# Mutating a helical minibinder against a DUF1264 protein

The target was a DUF1264-domain-containing protein from Eurotiomycetes, possibly a single domain of it. Its site brought together a stretch near the N-terminus, a proline-containing loop and the helix following that loop.

Target sequence: MSDPNPEFKPLHNICEFLHALHIYADSAKQNITRYVEATHYCAHVRKDLRQCLIYDSYEKDARLIGVEYMIPKHVYLTLPDDEKKLWHSHDFEVKSGMLVLPKPEGADPEEWEKAETEAMKEVIGLYGKTWHFWQIDRGDQLPLGYPVLMGSLTEPTQIDLDPALLDRNARFGVDHEKKAENRSSIEHHDVHHHADSWWKEAKK

Starting binder, 82 residues: MVERLIEQSREILEEMSAFKKSEEASDSEAKEVIRKSADELLEKAYDYVRNDAASSGADFPDVIDLHQLLWLIEFQLKEILS

Computed backbone of the complex, before any changes:
Amino acid sequence: MSDPNPEFKPLHNICEFLHALHIYADSAKQNITRYVEATHYCAHVRKDLRQCLIYDSYEKDARLIGVEYMIPKHVYLTLPDDEKKLWHSHDFEVKSGMLVLPKPEGADPEEWEKAETEAMKEVIGLYGKTWHFWQIDRGDQLPLGYPVLMGSLTEPTQIDLDPALLDRNARFGVDHEKKAENRSSIEHHDVHHHADSWWKEAKK
Amino acid sequence: MVERLIEQSREILEEMSAFKKSEEASDSEAKEVIRKSADELLEKAYDYVRNDAASSGADFPDVIDLHQLLWLIEFQLKEILS
């Protein structure tokens, strides 16, 4: 008699697959853009809360490198000021075409592109708090040290996206510049002044 | 079961794509047929995902694929009915 096959139920709530670049907040404080690719598996655990597991790839042997929580502005505004400074915005990530939802097998590419653009209308207004546990760009064989705060890019001068996204674009069959064009009608989010605090520290 | 729901989702998506290009795309009665088919699948599939997938041992990548296909069905249905 075989055992029942119990599954870890929280994994089955994962409903979104996203790809973005994450920057190290401490490096950004010194006006240095240090970044890694971040593959997100997200669940919408409440209507106003998304939670994501972050891996270094979508392969079966990928390393779990971090976690992220995302909330809308009206929830973000309820946070204490010091807590607000731990969260990053998604305005540049959406408008630049850097943040993508890779197409699932069997979906029509044109219909997926329209649906993705519509999804970005919500995502652009979300605030994220991201901790990474494994600094994979160092080549560490284990997740060493304390968790590190990660953030987002907020301006085109912080990175040259073309070389940074070359492999990602090829891997997912996407073009971030075409996505930026498709997203041109999405209004910029009015980002709260405490968000992305590490970039503001860099200017001072 | 998750594989069957994925295939049914792909079939409805193909039907919706063909419908949007057809001469019947503005016909209220034809829209209602598509809506009923999509709603029945959405109800069945979301119930499966919420209540049965974990206990039935469904393959995790298939459950993610199903979620994404169901979301696309909702999006295309919204376009069809607008």
């Amino acid at each position: 008699m075989s055992d029942p096959n119990p599954e870890f139920k929280p994994l089955h709530n994962i409903c979104e697959f996203l790809h973005a670049l994450h920057i190290y907040a401490d490096s950004a404080k010194q006006n240095i853009t240090r970044y890694v690719e971040a593959t997100h598996y997200c669940a919408h655990v409440r209507k106003d809360l998304r939670q994501c597991l972050i891996y270094d790839s979508y392969e079966k042997d990928a390393r779990l490198i971090g976690v992220e929580y995302m909330i809308p502005k009206h929830v973000y505004l309820t946070l204490p000021d010091d807590e607000k400074k731990l969260w990053h915005s998604h305005d540049f990530e959406v408008k630049s075409g850097m943040l993508v939802l890779p197409k699932p097998e069997g979906a029509d590419p044109e219909e997926w592109e329209k649906a993705e653009t519509e999804a970005m209308k919500e995502v652009i207004g979300l605030y994220g708090k991201t901790w990474h546990f494994w600094q994979i760009d160092r080549g560490d064989q284990l997740p060493l040290g304390y968790p590190v705060l990660m953030g987002s890019l907020t301006e085109p001068t912080q990175i040259d996206l073309d070389p940074a996204l070359l492999d990602r674009n090829a891997r997912f069959g996407v073009d971030h510049e075409k996505k930026a064009e498709n997203r041109s009608s999405i209004e910029h989010h009015d980002v709260h002044h405490h968000a992305d605090s590490w970039w503001k520290e860099a200017k001072k | 079961m998750v594989e069957r729901l994925i295939e049914q989702s792909r079939e409805i998506l193909e039907e919706m794509s063909a419908f949007k290009k057809s001469e019947e795309a503005s016909d209220s009665e034809a829209k209602e047929v598509i809506r009923k088919s999509a709603d029945e699948l959405l109800e069945k599939a979301y119930d499966y995902v919420r209540n049965d997938a974990a206990s039935s041992g469904a393959d995790f990548p298939d459950v993610i694929d199903l979620h994404q296909l169901l979301w696309l069905i909702e999006f295309q249905l919204k376009e069809i009915l607008s």

All structures and binding outcomes here were predicted by computer, and none was measured.

The binder's third helix supplied most of the starting interface. Its Phe60, Val63, Ile64 and His67 met the target around Leu11 to Cys15, while its Gln68, Trp71, Leu72 and Phe75 covered the target between Pro104 and Ala119. This design was the first lead.

## A58H and W71I

Compared with the starting design, A58H and W71I produced far looser predicted binding. Binder loop residue Ala58 had only grazed target His12, whereas Trp71 had rested on target Trp112, Ala115 and Ala119. Losing that aromatic ring was the likelier cause, but the variant could not be placed reliably.

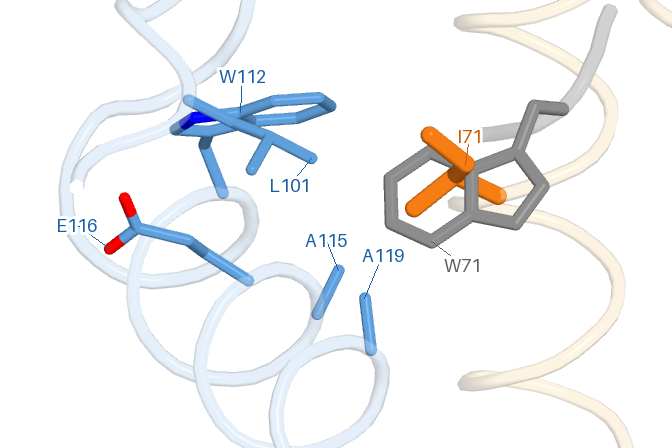
W71I near target Trp112, Ala115 and Ala119, with the old side chain gray, the new one orange and target residues blue. Throughout, dashed lines are the polar contacts of just the one model drawn; only those that persist from model to model count as bonds in the text.

## S17A and W71R

Set against the current lead, the S17A and W71R variant was a far weaker predicted binder. Binder Ser17, on the first helix, had scarcely reached target Glu111. No dependable complex emerged, though a charged arginine at 71 plausibly suited the nonpolar patch poorly.

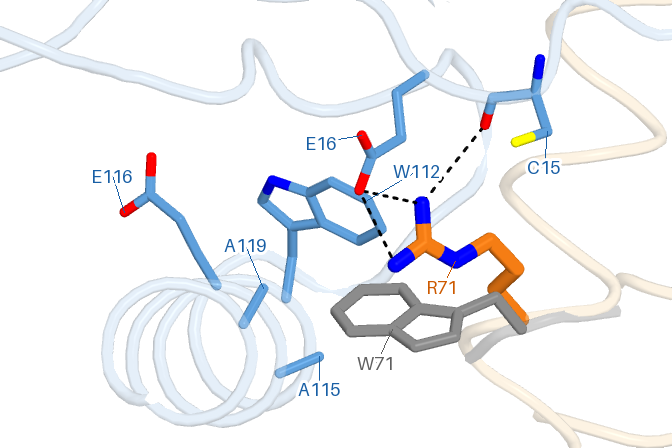
W71R beside target Trp112, Ala115, Glu116 and Ala119.

## R10Y and L72T

With R10Y and L72T, predicted affinity fell sharply. Arg10, on the binder's first helix, had hydrogen-bonded to the target's Glu105 backbone, and Leu72 had lain against target Ala107, Glu111 and Trp112. Either loss could have mattered, and the new binding geometry was uncertain.

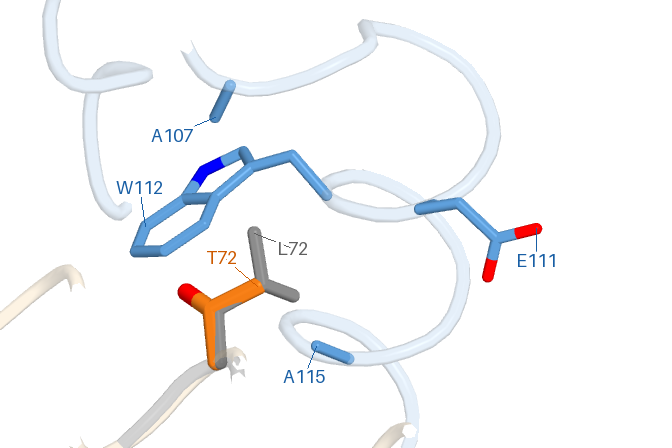
L72T laid onto the earlier design's pose, near target Ala107, Glu111 and Trp112.

## F60L and W71V

Carrying F60L and W71V, the binder was predicted to bind far worse than the current lead. Its Phe60 had covered target Leu11 and Ile14. Both mutations traded rings for smaller side chains, probably burying less surface, although there was no trustworthy model to inspect.

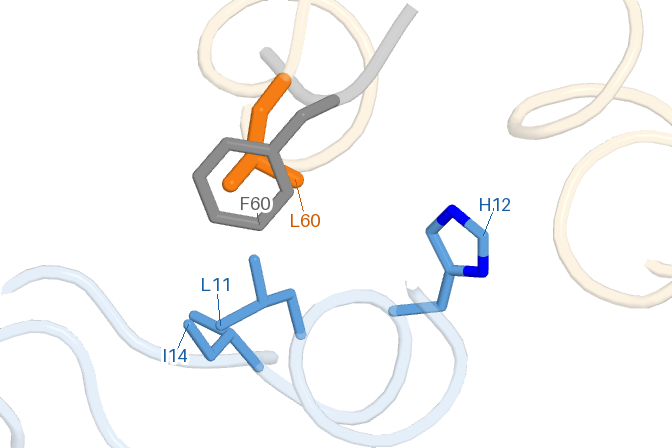
F60L beside target Leu11, His12 and Ile14.

## L13S and W71Y

In silico, L13S with W71Y improved affinity greatly, and this design became the current lead. Binder Tyr71 kept the packing against target Ala115 and Ala119 and hydrogen-bonded to their backbones, giving up Trp112. Binder Leu69 also reached target Pro104, while Val63 and Gln76 lost their packing.

Tyrosine offers a flat ring tipped with a hydroxyl, which may have suited a patch where small alanines leave the backbone accessible. Binder position 13 made no lasting target contact before or after, but its contribution could not be separated.

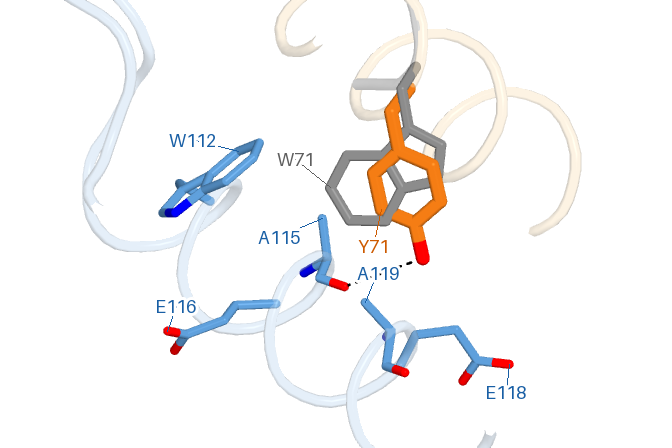
W71Y with target Trp112, Ala115 and Ala119.

## S17K and D65Q

Added to the current lead, S17K and D65Q produced tighter predicted binding, and both were kept. Binder Ser17 had by then been hydrogen-bonding to target Glu111; Lys17 lay along Glu111 and Asp108 and formed a salt bridge with the latter. On the third helix, neutral Gln65 removed a negative charge from beside target Glu105. Both changes plausibly suited this acidic surface. Binder Gln68 also switched its hydrogen bond from the target's Phe17 backbone to that of Pro102.

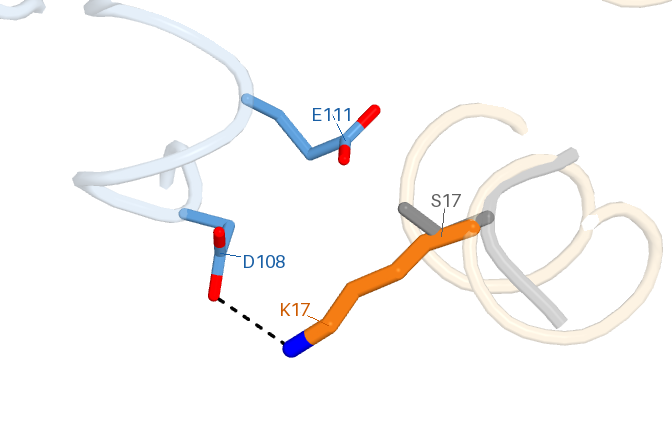
S17K beside target Asp108 and Glu111.

## Q65H and F75W

The Q65H and F75W variant was a weaker predicted binder than the current lead. Binder His65 bonded to the target's Glu105 backbone, and Trp75 added target Glu111 to Phe75's contacts with Lys114, Ala115 and Glu118. However, binder Arg10 and Gln68 lost their hydrogen bonds to the target loop, which may have outweighed the gains.

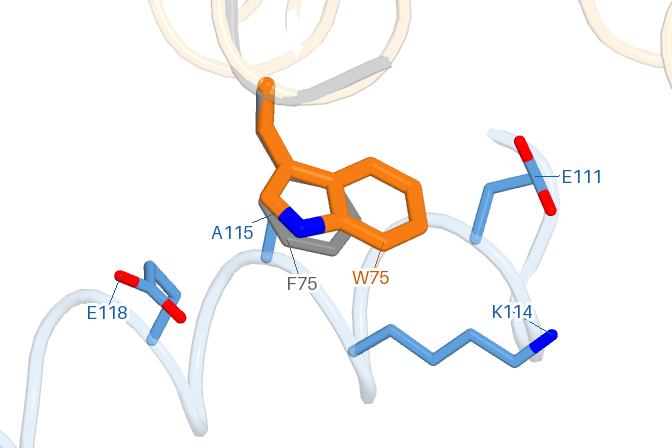
F75W among target Glu111, Lys114, Ala115 and Glu118.

## K17E and A53V

When the binder carried K17E and A53V, its computed affinity fell. Glu17 replaced the salt bridge with a negative charge close to target Asp108 and Glu111. On the binder's second helix, position 53 touched target His12 either way, though Ala54 and Val63 lost contact with it. Repulsion seemed the simplest explanation, without clearing the valine.

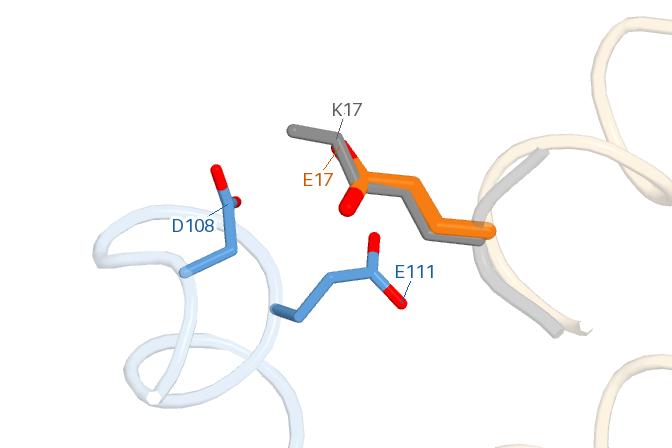
K17E next to target Asp108 and Glu111.

## H67Y and Q68F

Carrying H67Y and Q68F, the binder was expected to bind worse than the current lead. Its Tyr67 still touched target Cys15, and Phe68 spread onto target Glu16, Phe17 and Leu101. But the old side chains' hydrogen bonds to the target backbone at His12 and Pro102 disappeared, and broader packing apparently did not compensate.

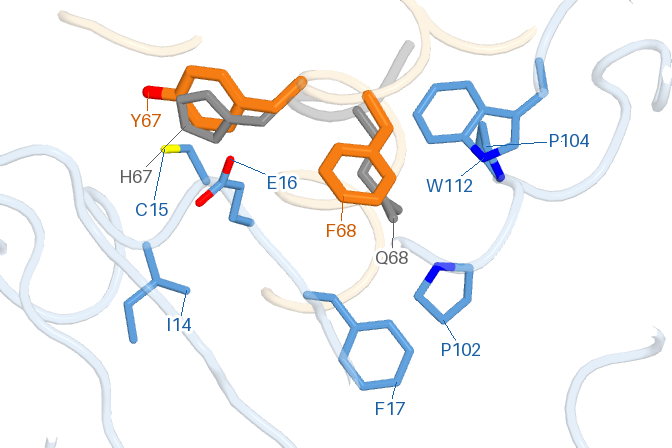
H67Y and Q68F near target Cys15, Phe17, Pro102, Pro104 and Trp112.

## L72E and F75Y

With L72E and F75Y, modelled affinity declined steeply relative to the current lead. The binder found no convincing placement. Its Leu72 had sat against target Glu111 and Trp112, so a glutamate there would probably have sacrificed nonpolar packing and faced a like charge.

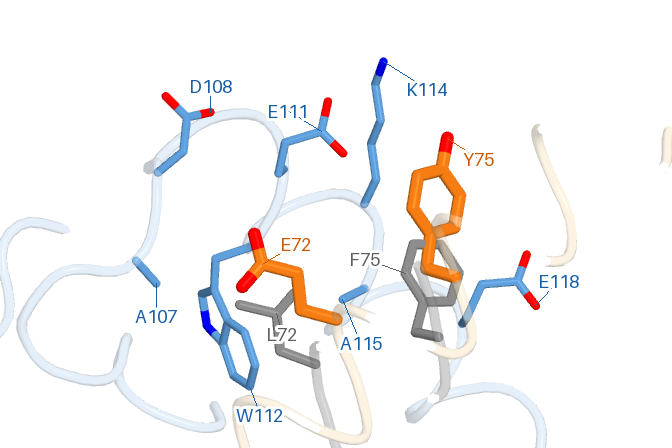
L72E and F75Y near target Glu111, Trp112, Lys114 and Glu118.

## L72Y and F75Y

L72Y and F75Y produced far looser predicted binding than the current lead, again without a reliable complex. Tyrosine may have been too bulky for leucine's place against target Trp112. Since this design shared F75Y with the previous one, the added hydroxyl at binder position 75 could also have explained both results.

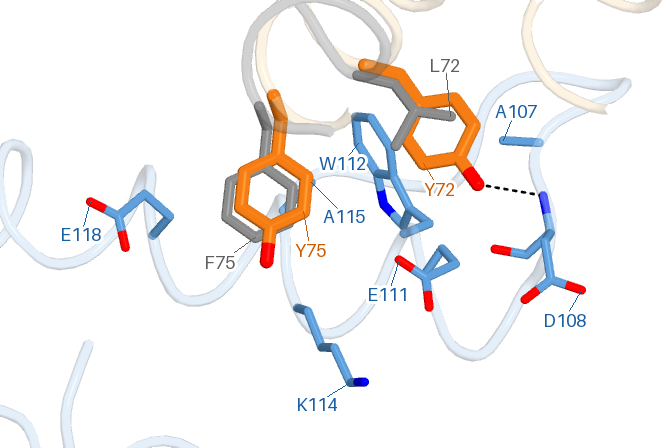
L72Y and F75Y beside target Glu111, Trp112, Ala115 and Glu118.

## A45S and P61G

The A45S and P61G variant was a stronger predicted binder and became the current lead. Neither position 45 in the binder's second helix nor 61 in its third held a target contact, before or after. The only contact change noted was the loss of binder Tyr71's hydrogen bond to target Ala115, so the contacts did not explain the gain.

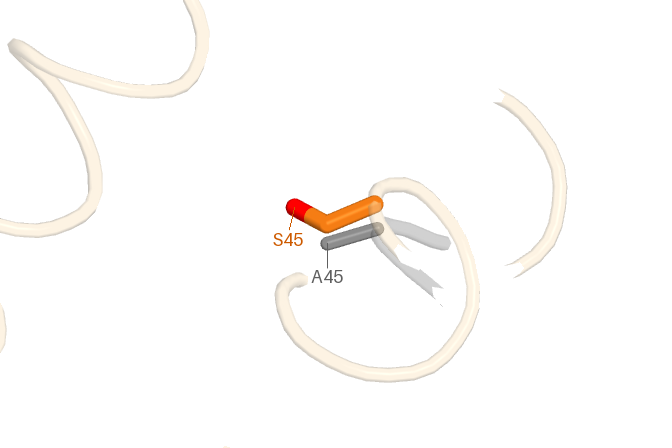
A45S, with no target residue near enough to draw.

## S37A and F60I

With S37A and F60I, predicted affinity held about steady, and the current lead stayed. Binder Ile60 kept target Leu11 and exchanged Ile14 for His12, suggesting that another hydrophobic side chain could serve there. Position 37, on the binder's second helix, remained off the interface.

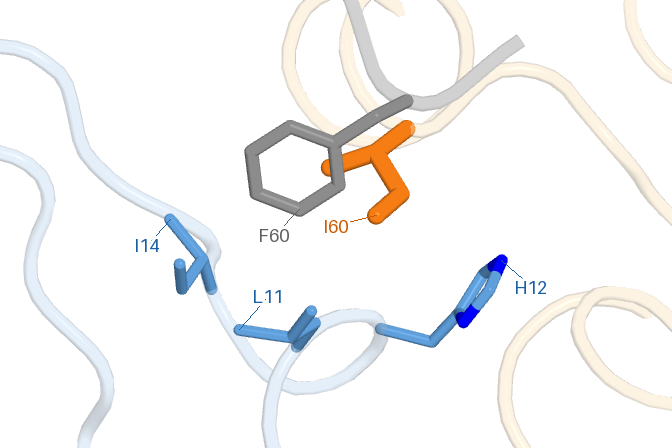
F60I with target Leu11, His12 and Ile14.

## E14R and Q65E

Carrying E14R and Q65E, the binder was predicted to bind much like the current lead, which was retained. Arg14 removed a first-helix negative charge near target Asp108 without finding a partner, while Glu65 put one back near target Glu105. The effects may have cancelled. Binder Lys78 also gained a salt bridge to target Glu118.

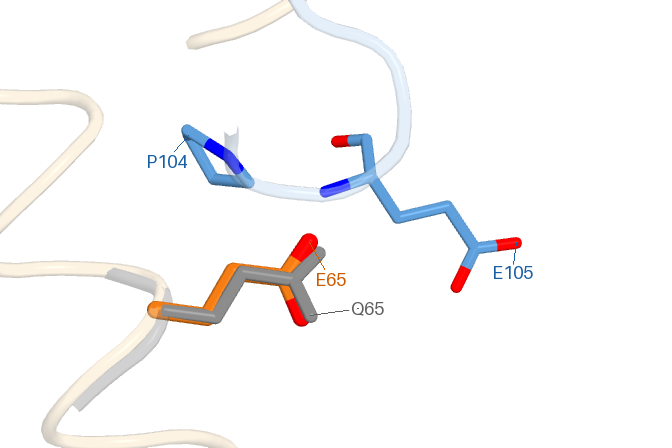
Q65E beside target Pro104 and Glu105.

## R10H and Q76Y

In silico, the R10H and Q76Y variant's affinity dropped far below that of the current lead. Binder His10 still touched target Gly106 but lost arginine's hydrogen bond to the Glu105 backbone. Tyr76 merely leaned on target Glu111, where Gln76 had been hydrogen-bonding, and binder Glu79 lost its salt bridge to target Lys114. These losses seemingly outweighed polar contacts gained elsewhere.

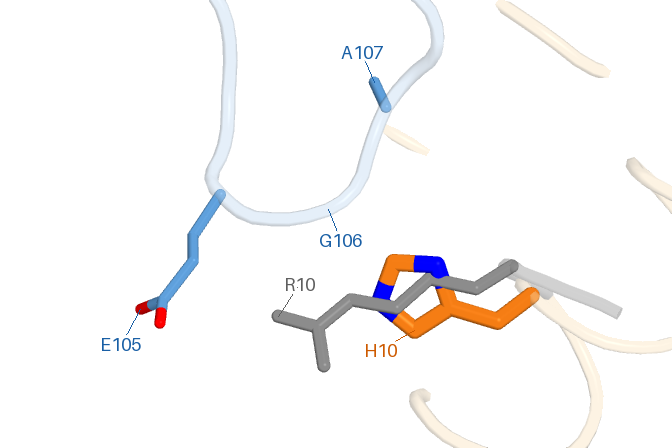
R10H near target Glu105, Gly106 and Ala107.

## K17R and N51S

K17R and N51S gave looser computed binding than the current lead. Binder Arg17 preserved lysine's packing and its salt bridge to target Asp108, and second-helix position 51 stayed out of contact. Target His12 lost binder Ala54 but gained a backbone hydrogen bond with Ser55. These changes left the decline largely unexplained.

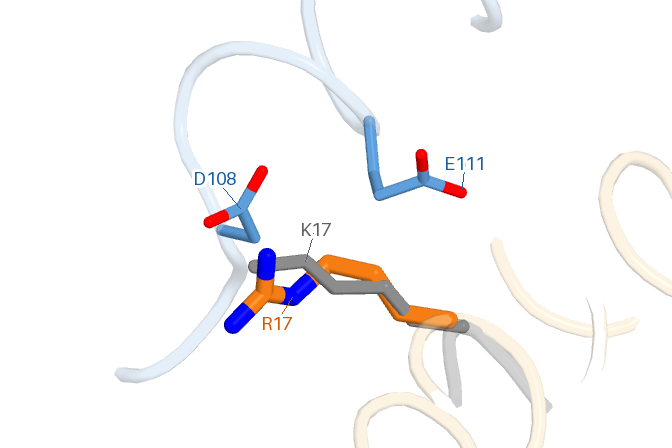
K17R alongside target Asp108 and Glu111.

## A54R and L72R

Set against the current lead, the A54R and L72R variant was a far weaker predicted binder. Binder Ala54 had nestled against target His12, and Leu72 against target Glu111 and Trp112. A long, charged arginine could have disrupted either spot, but no credible arrangement emerged to show which.

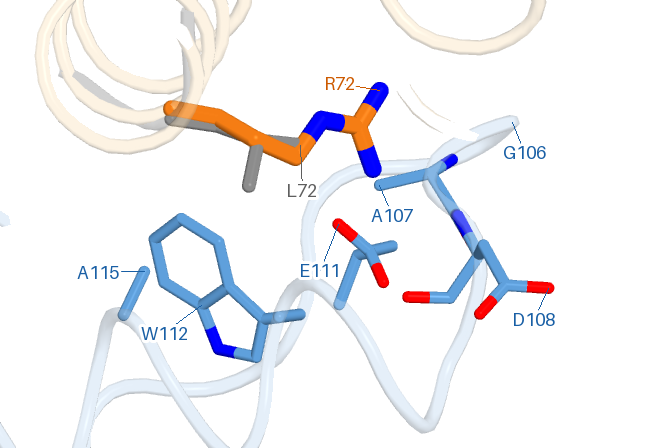
L72R laid onto the earlier design's pose, near target Ala107, Glu111 and Trp112.

## The final design and what the target favored

The best design carried L13S, S17K, A45S, P61G, D65Q and W71Y. It was predicted to bind far better than the start, with a confidently modelled interface.

Final sequence: MVERLIEQSREISEEMKAFKKSEEASDSEAKEVIRKSADELLEKSYDYVRNDAASSGADFGDVIQLHQLLYLIEFQLKEILS

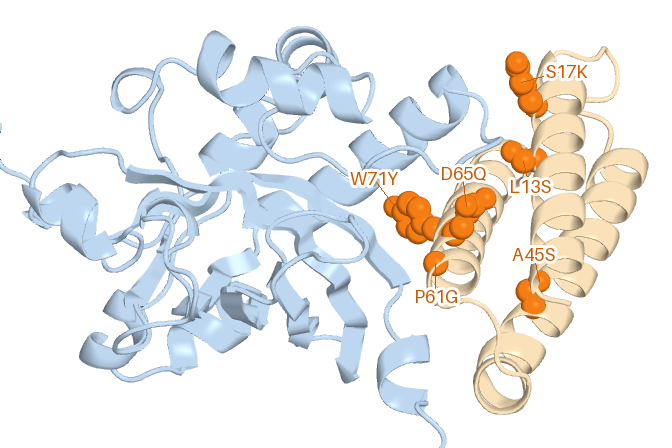
The final complex, with the target pale blue, the binder pale orange and side chains differing from the start as orange spheres.

The predictions favored a largely hydrophobic face on the binder's third helix. Tyr71 packed and hydrogen-bonded at the target's Ala115 and Ala119 patch, with Leu72 and Phe75 alongside. Further along, binder Ile64 met target Ile14 and Tyr41, and either phenylalanine or isoleucine served at 60.

Around that face, they favored keeping binder Arg10, Gln68 and Gln76 for hydrogen bonds, and His67 against target Cys15. The target's acidic surface was best matched by Lys17 together with a neutral residue at 65.

They argued against aliphatic or charged replacements at 71, polar or bulky ones at 72, larger rings at 75, an acid at 17, and exchanging hydrogen bonds for aromatic bulk. Because every design changed two residues, each of these single-position preferences remained an inference.